Side-chain replacements in a minibinder against thioredoxin

The target was thioredoxin from Agaricineae: MPINTINSSEEFKRIINSGKPVVIDFFAAWCNNCRITYPFFEEFSKDAPGVDFWKLDIDDHPDVSKEIDIKSLPTFIFFRSGAKVGEVLGADPAGLHGLIQTAKKATA

The starting minibinder was: NEEEEEEAALARYYRDFRRNNPVYRRLNRRFQEIAEKEEITEEDEEEARRLLRQIARVFRQPLREFRAARQ

A model of the two together, with the target as the first chain:
Amino acid sequence: MPINTINSSEEFKRIINSGKPVVIDFFAAWCNNCRITYPFFEEFSKDAPGVDFWKLDIDDHPDVSKEIDIKSLPTFIFFRSGAKVGEVLGADPAGLHGLIQTAKKATA
Amino acid sequence: NEEEEEEAALARYYRDFRRNNPVYRRLNRRFQEIAEKEEITEEDEEEARRLLRQIARVFRQPLREFRAARQ
């Protein structure tokens, strides 16, 4: 299943407060590292059923990007109960795998 | 608590893996070289997909061993 895009600031807040572990890929269309890293996010997510996976284009939602202080791309953030639990900055496959496995353990 | 201890253990595992696993380091070095390019060609994207498959395999056995040791 493809990973869905967050379409509004309101949806973002609803998703991170849903009561499920959430991992979000923050990207931009011009970001080459985002494009080559995304297949890792999609592949690794398959081993974590119970974690919600979403993506958000920071150019479409500058208010969200400012609120969470995105400084580099891609940025992956694990949210639990509305709070940031962990993050991975840039093209880091081991970091991303670890972040997702941490989120998976939170579903137990 | 137990949940926080498990999260910390997993984080240490991946930090050590990233720094010390020679196969992962070799594969990731090549991936980072692609990621640093100003223009990423179709050939580069194909190589990145091959690296994805190889990197995914590298995690499989060590993760199984990590989990088994903690049960």
């Amino acid at each position: 299943m493809p990973i869905n895009t967050i379409n509004s600031s309101e949806e973002f807040k609803r998703i991170i407060n849903s009561g499920k572990p959430v991992v979000i890929d923050f990207f931009a269309a011009w970001c080459n590292n985002c494009r080559i890293t995304y297949p890792f996010f999609e592949e690794f997510s398959k081993d974590a059923p119970g974690v919600d996976f979403w993506k958000l284009d920071i150019d479409d939602h500058p208010d969200v990007s400012k609120e969470i202080d995105i400084k580099s791309l891609p940025t992956f953030i694990f949210f639990r109960s509305g709070a940031k639990v962990g993050e991975v900055l840039g093209a880091d496959p081991a970091g991303l795998h670890g972040l997702i496995q941490t989120a998976k353990k939170a579903t137990a | 608590n137990e949940e926080e201890e498990e999260e910390a253990a997993l984080a240490r595992y991946y930090r050590d893996f990233r720094r010390n696993n020679p196969v992962y380091r070799r594969l990731n070095r090549r991936f980072q070289e692609i990621a640093e390019k100003e223009e990423i060609t179709e050939e580069d994207e194909e190589e990145a997909r091959r690296l994805l498959r190889q990197i995914a395999r590298v995690f499989r056995q060590p993760l199984r061993e990590f989990r088994a040791a903690r049960q």

All structures and outcomes described here were predicted by computation, and none was tested experimentally.

Round 1. The predicted effect of L63H on binding was neutral, and the starting design remained the reference. Leu63, in the binder's third helix, had rested against target Gln101, whereas the more polar histidine found no lasting partner. The neighboring hydrogen bond from binder Arg67 to Gln101 also disappeared, suggesting that neither contact was essential.

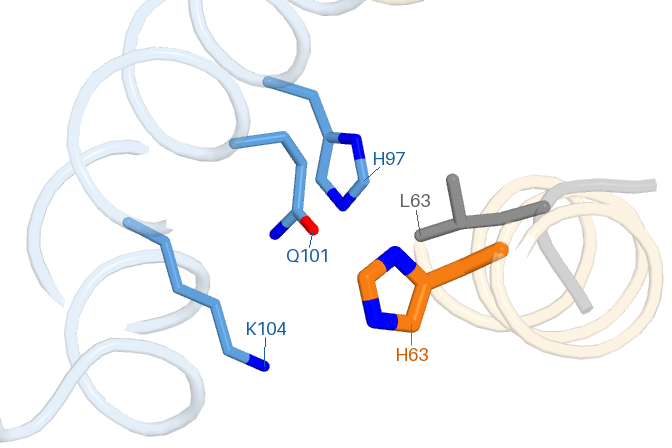
L63H beside target His97, Gln101 and Lys104, with the old side chain in gray, the new one in orange and target residues in blue. Throughout, dashed lines are the polar contacts of just the one model drawn; the description keeps to bonds found in a majority of the models.

Round 2. The model suggested that Y24L/I40E left affinity far lower than before, and the pair was discarded. In the second helix, leucine still touched target Ala94 but could not reproduce the hydrogen bond from Tyr24 to its backbone. In the following loop, Ile40 had lain against target Asn32 and Ile36, while glutamate only grazed Arg35 and Ile36. Exchanging a hydrophobic contact for a poorly paired charge may have been costly, but either replacement could have contributed.

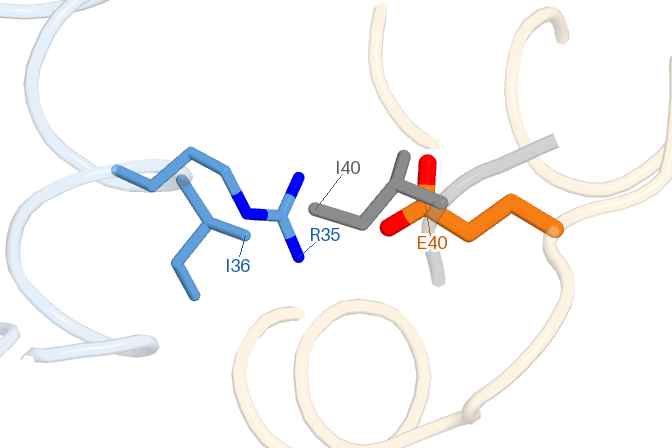
I40E near target Arg35 and Ile36, with the old binder superimposed on the new pose.

Round 3. On this prediction, E7D would make binding essentially no different, so the reference stood. Glu7, in the first helix, had formed a salt bridge with target Arg80 and touched Thr102. The shorter aspartate paired with target Lys105 instead, and one ion pair apparently served about as well as the other.

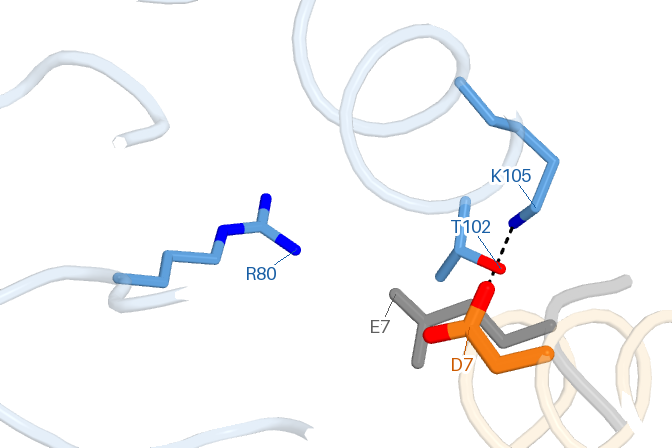
E7D with target Arg80, Thr102 and Lys105.

Round 4. Q32F/L63K gave a much worse predicted binder and was rejected. Gln32, in the second helix, had hydrogen-bonded to the backbone of target Ala91, which a phenylalanine side chain cannot do. Lysine replaced the leucine that touched target Gln101, adding positive charge in the vicinity of target Lys104. The complex could not be modelled reliably, so the new contacts and the cause of the decline remained unknown.

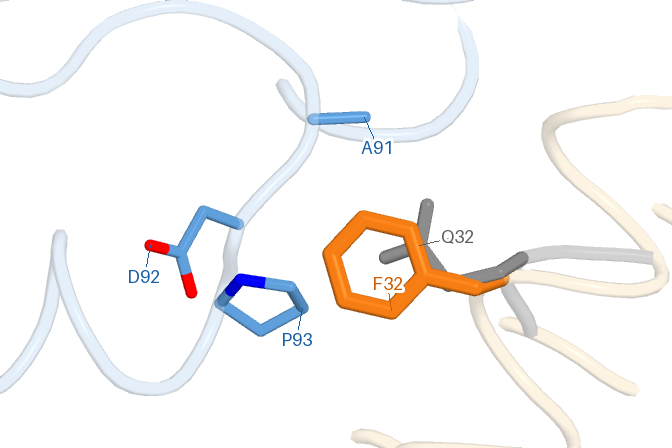
Q32F with target Ala91, Asp92 and Pro93.

Round 5. The effect of Y24T on predicted binding was detrimental, and tyrosine was retained. The short threonine kept neither the packing against target Ala94 nor the hydrogen bond to its backbone. Binder Asn28 took over both, but the links from binder Tyr14 to target His97 and from binder Arg18 to target Asp92 broke. A larger side chain at position 24 probably helped to seat the surrounding interface.

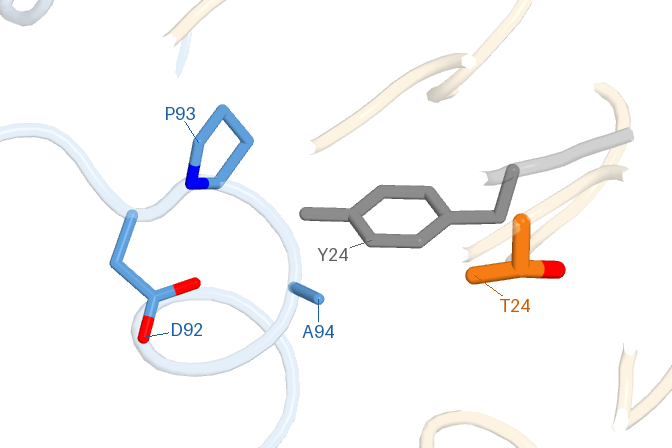
Y24T with target Asp92, Pro93 and Ala94.

Round 6. The model placed affinity higher after I40L/F59I, and this design became the reference. Leu40 kept the loop's contact with target Asn32, though not with Ile36. In the third helix, Ile59 preserved the contacts of phenylalanine with target Phe44, Ala94 and His97 and added Pro93. Nearby, binder Ala56 met target Phe44, and binder Arg60 hydrogen-bonded to the backbone of target Glu43. A smaller hydrophobic residue may have let the helix settle more snugly, although neither replacement was tried alone.

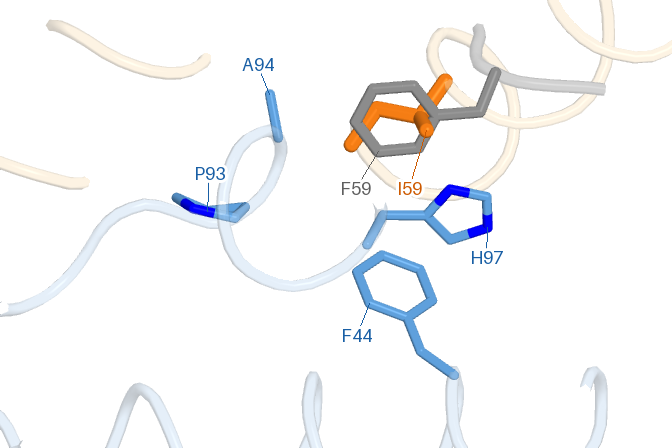
F59I among target Phe44, Pro93, Ala94 and His97.

Round 7. By the prediction, L52A would make binding stronger, and it joined I40L/F59I in the reference. Leu52 had faced target Pro39 and Phe40 from the third helix, and alanine reached both with only a methyl group. Binder Phe31 gained contacts with target Thr37 and Ala91, while binder Ile59 drew away from target Phe44 and Pro93. Leucine had perhaps been bulkier than this site needed, and trimming it may have let Phe31 fit better.

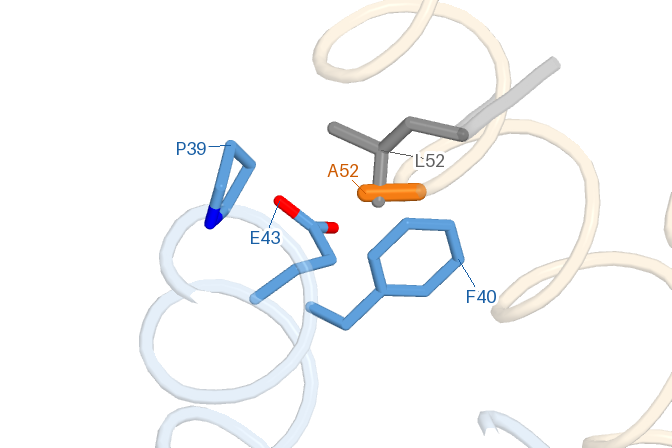
L52A with target Pro39, Phe40 and Glu43.

Round 8. A48I/A56V yielded a far poorer binder in the model and was dropped. Both replacements enlarged small residues of the third helix. Ala48 had touched target Ile36, but isoleucine held no persistent contact. Val56 added target Phe40 to the alanine's partners, Glu43 and Phe44. Meanwhile, binder Phe31 lost target Thr37, Ala91 and Pro93. Extra bulk at one or both positions plausibly disturbed a close fit, and β-branched residues also favor helices less than alanine does.

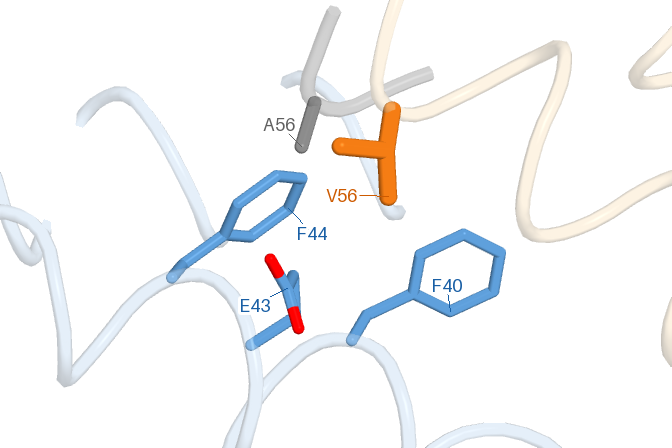
A56V with target Phe40, Glu43 and Phe44.

Round 9. The computed effect of R18K/R60K was neutral, leaving the reference unchanged. In the first helix, Lys18 reproduced the arginine's salt bridge with target Asp92 and its contact with Ala94. In the third, Lys60 kept the bridge to target Asp47, added one to Glu43 and lay against Phe44 and His97. Those gains may have been offset as binder Phe31 left target Thr37 and Ala91.

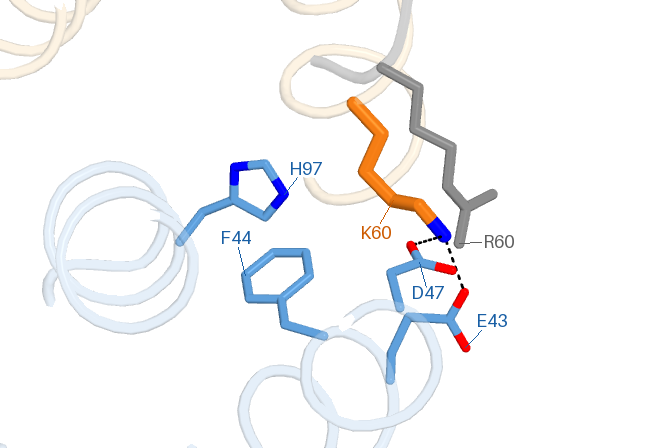
R60K with target Glu43, Phe44, Asp47 and His97.

Round 10. The model suggested that E6D/A35G lowered affinity, and neither was kept. Glu6, in the first helix, had leaned on target Lys105, which aspartate scarcely reached. Ala35 had only skimmed target Asn33, Ile36 and Ala91, and glycine was similarly peripheral. Glycine can loosen a helix, however, which might explain why binder Phe31, one turn away, lost target Thr37 and Ala91. This round could not separate the two replacements.

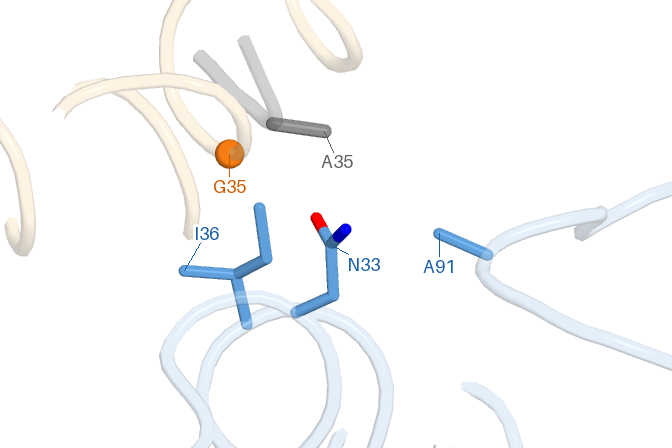
A35G near target Asn33, Ile36 and Ala91.

Round 11. On this prediction, R60K alone would make binding weaker, so arginine stayed. Lysine again supplemented the salt bridge to target Asp47 with a bridge to Glu43 and packing against Phe44 and His97. Binder Phe31 again lost target Thr37 and Ala91, and this time position 18 lost target Ala94 too. Richer local contacts thus seemed to come at a cost elsewhere. Lys18 may have compensated in round 9, but the contacts did not establish how.

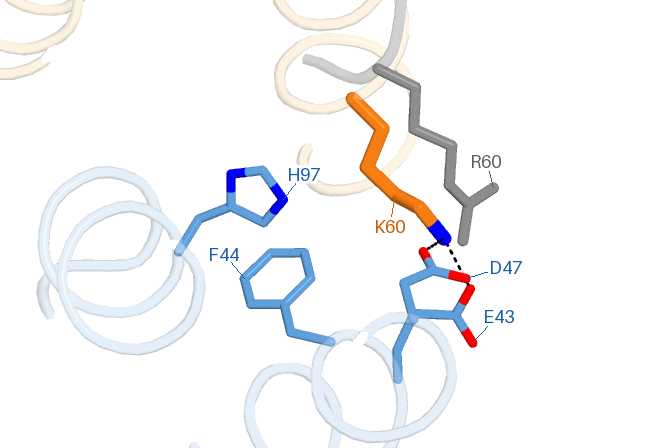
R60K with target Glu43, Phe44, Asp47 and His97.

Round 12. E39D brought no appreciable change in predicted binding and was not adopted. Glu39, in the loop between the second and third helices, had merely brushed target Asn32. The shorter aspartate gave up that marginal contact, apparently at little cost.

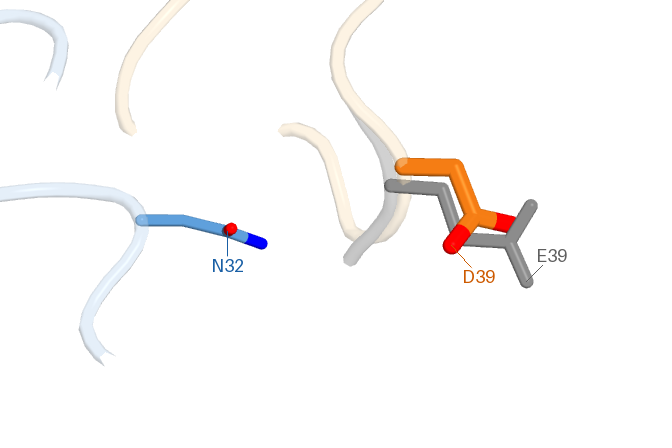
E39D near target Asn32.

Round 13. The effect of R12Q/R29A on modelled binding was neutral, and the reference held. Neither position, in the first and second helices respectively, engaged the target consistently before or after replacement. Their positive charges therefore appeared dispensable for recognition.

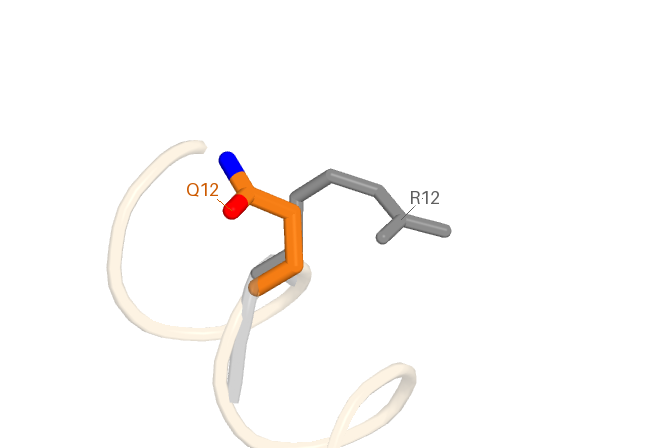
R12Q, with no target residue close enough to be drawn.

Round 14. The model put affinity far lower with R60L, which was discarded. Leucine lay against target Phe44 and His97 but could not replace the arginine's salt bridge to Asp47. As with R60K alone, binder Phe31 and Arg18 lost some packing. The steeper decline suggested that positive charge mattered beside this acidic part of the target, although the lysine result indicated that charge was not the whole requirement.

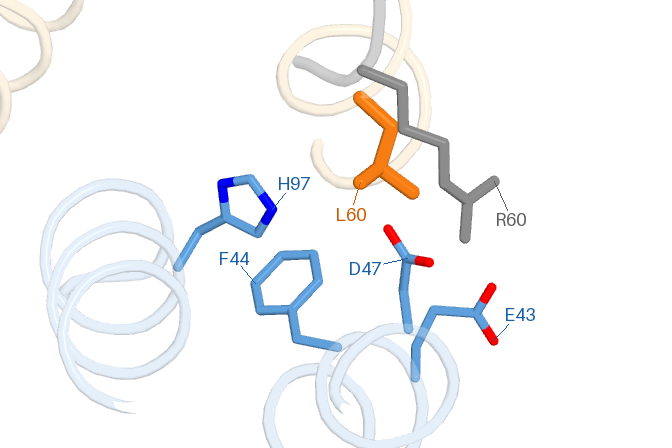
R60L with target Glu43, Phe44, Asp47 and His97.

Round 15. By this prediction, E6D/L63H would leave binding much the same, and it was not carried forward. Asp6 retained the contact with target Lys105 and formed a salt bridge to it. His63, unlike in round 1, kept the leucine's contact with target Gln101 and also reached His97. These gains may have been balanced by the loss of the hydrogen bond from binder Arg67 to Gln101 and the contact of binder Leu40 with target Ile36.

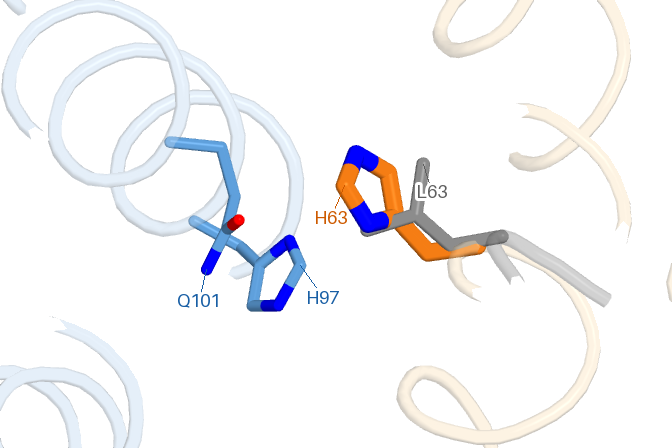
L63H with target His97 and Gln101.

Round 16. E39Q/R67K gave neither a better nor a worse predicted binder, so the reference remained. Gln39 lost the glutamate's faint contact with target Asn32. Late in the third helix, Lys67 hydrogen-bonded to target Gln101 as arginine had, and likewise sat near the positive charge of target Lys104. Both the attraction and the possible repulsion were thus conserved.

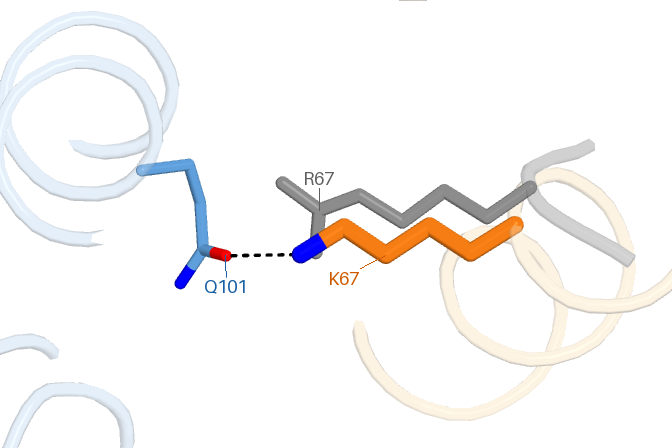
R67K with target Gln101.

Round 17. The predicted effect of E6D alone was neutral, and glutamate was retained. Aspartate exchanged packing against target Lys105 for a salt bridge with it, seemingly an even trade. This pointed to A35G, alone or in combination, as the likelier source of the decline in round 10.

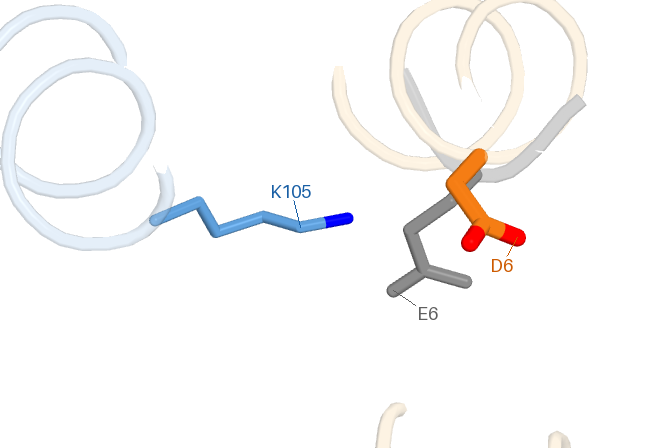
E6D with target Lys105.

Round 18. The model suggested that Y24F left affinity about where it was, and the reference was kept. Phenylalanine still lay against target Ala94 but lacked the hydroxyl that had bonded to its backbone. Alongside the decline with threonine, this implied that the ring mattered more than the hydrogen bond. Leucine could not be judged separately, having been tried only with I40E.

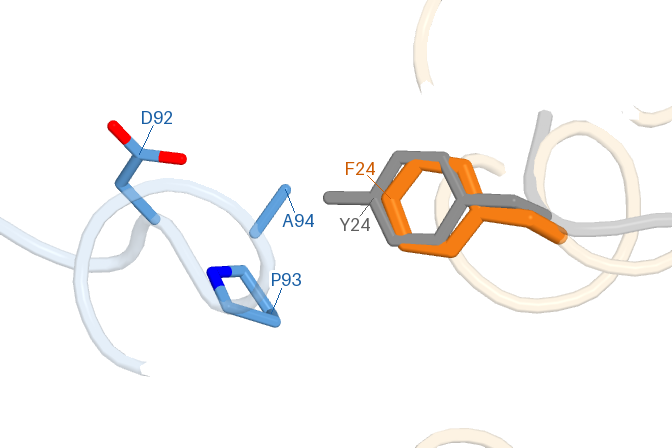
Y24F with target Asp92, Pro93 and Ala94.

The best design was the reference from round 7, carrying I40L/L52A/F59I. It was predicted to bind far better than the starting design, with a confidently modelled interface.

Its sequence was: NEEEEEEAALARYYRDFRRNNPVYRRLNRRFQEIAEKEELTEEDEEEARRLARQIARVIRQPLREFRAARQ

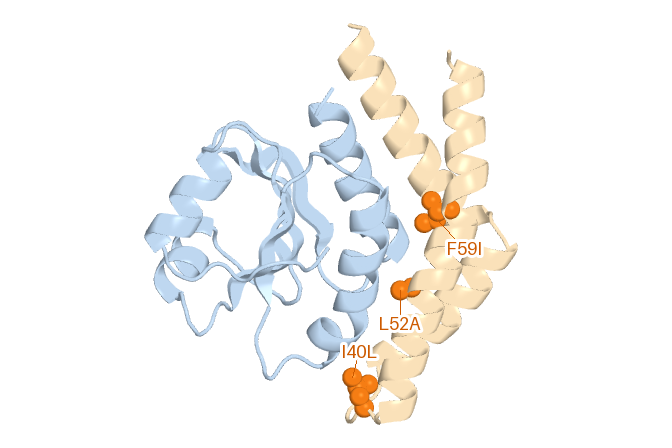
The final complex, with the target in pale blue, the binder in pale orange and side chains that differ from the start as orange spheres.

The predictions favored a close hydrophobic fit over the target surface formed by Ile36, Pro39, Phe40, Phe44 and Pro93. Binder Phe31 and Ile55 covered much of it, alongside alanines at 48, 52 and 56. A small residue suited position 52, and enlarging 48 and 56 together was strongly disfavored. Leu40 and Ile59 were favored as a pair, and position 24 was best served by an aromatic ring against target Ala94.

Around this core, the preferred design paired binder Arg60 with target Asp47, Arg18 with Asp92 and Glu45 with Arg35. Binder Tyr14 hydrogen-bonded to target His97, and Gln32 to the backbone of Ala91. Of these, only position 60 was varied alone, and arginine was preferred to lysine and especially to leucine. Binder positions 6, 7, 12, 29, 39 and 67 tolerated the replacements tried, as 63 tolerated histidine. The predictions argued against threonine at 24 and, less certainly because each came with another replacement, against glutamate at 40, glycine at 35, phenylalanine at 32 and lysine at 63.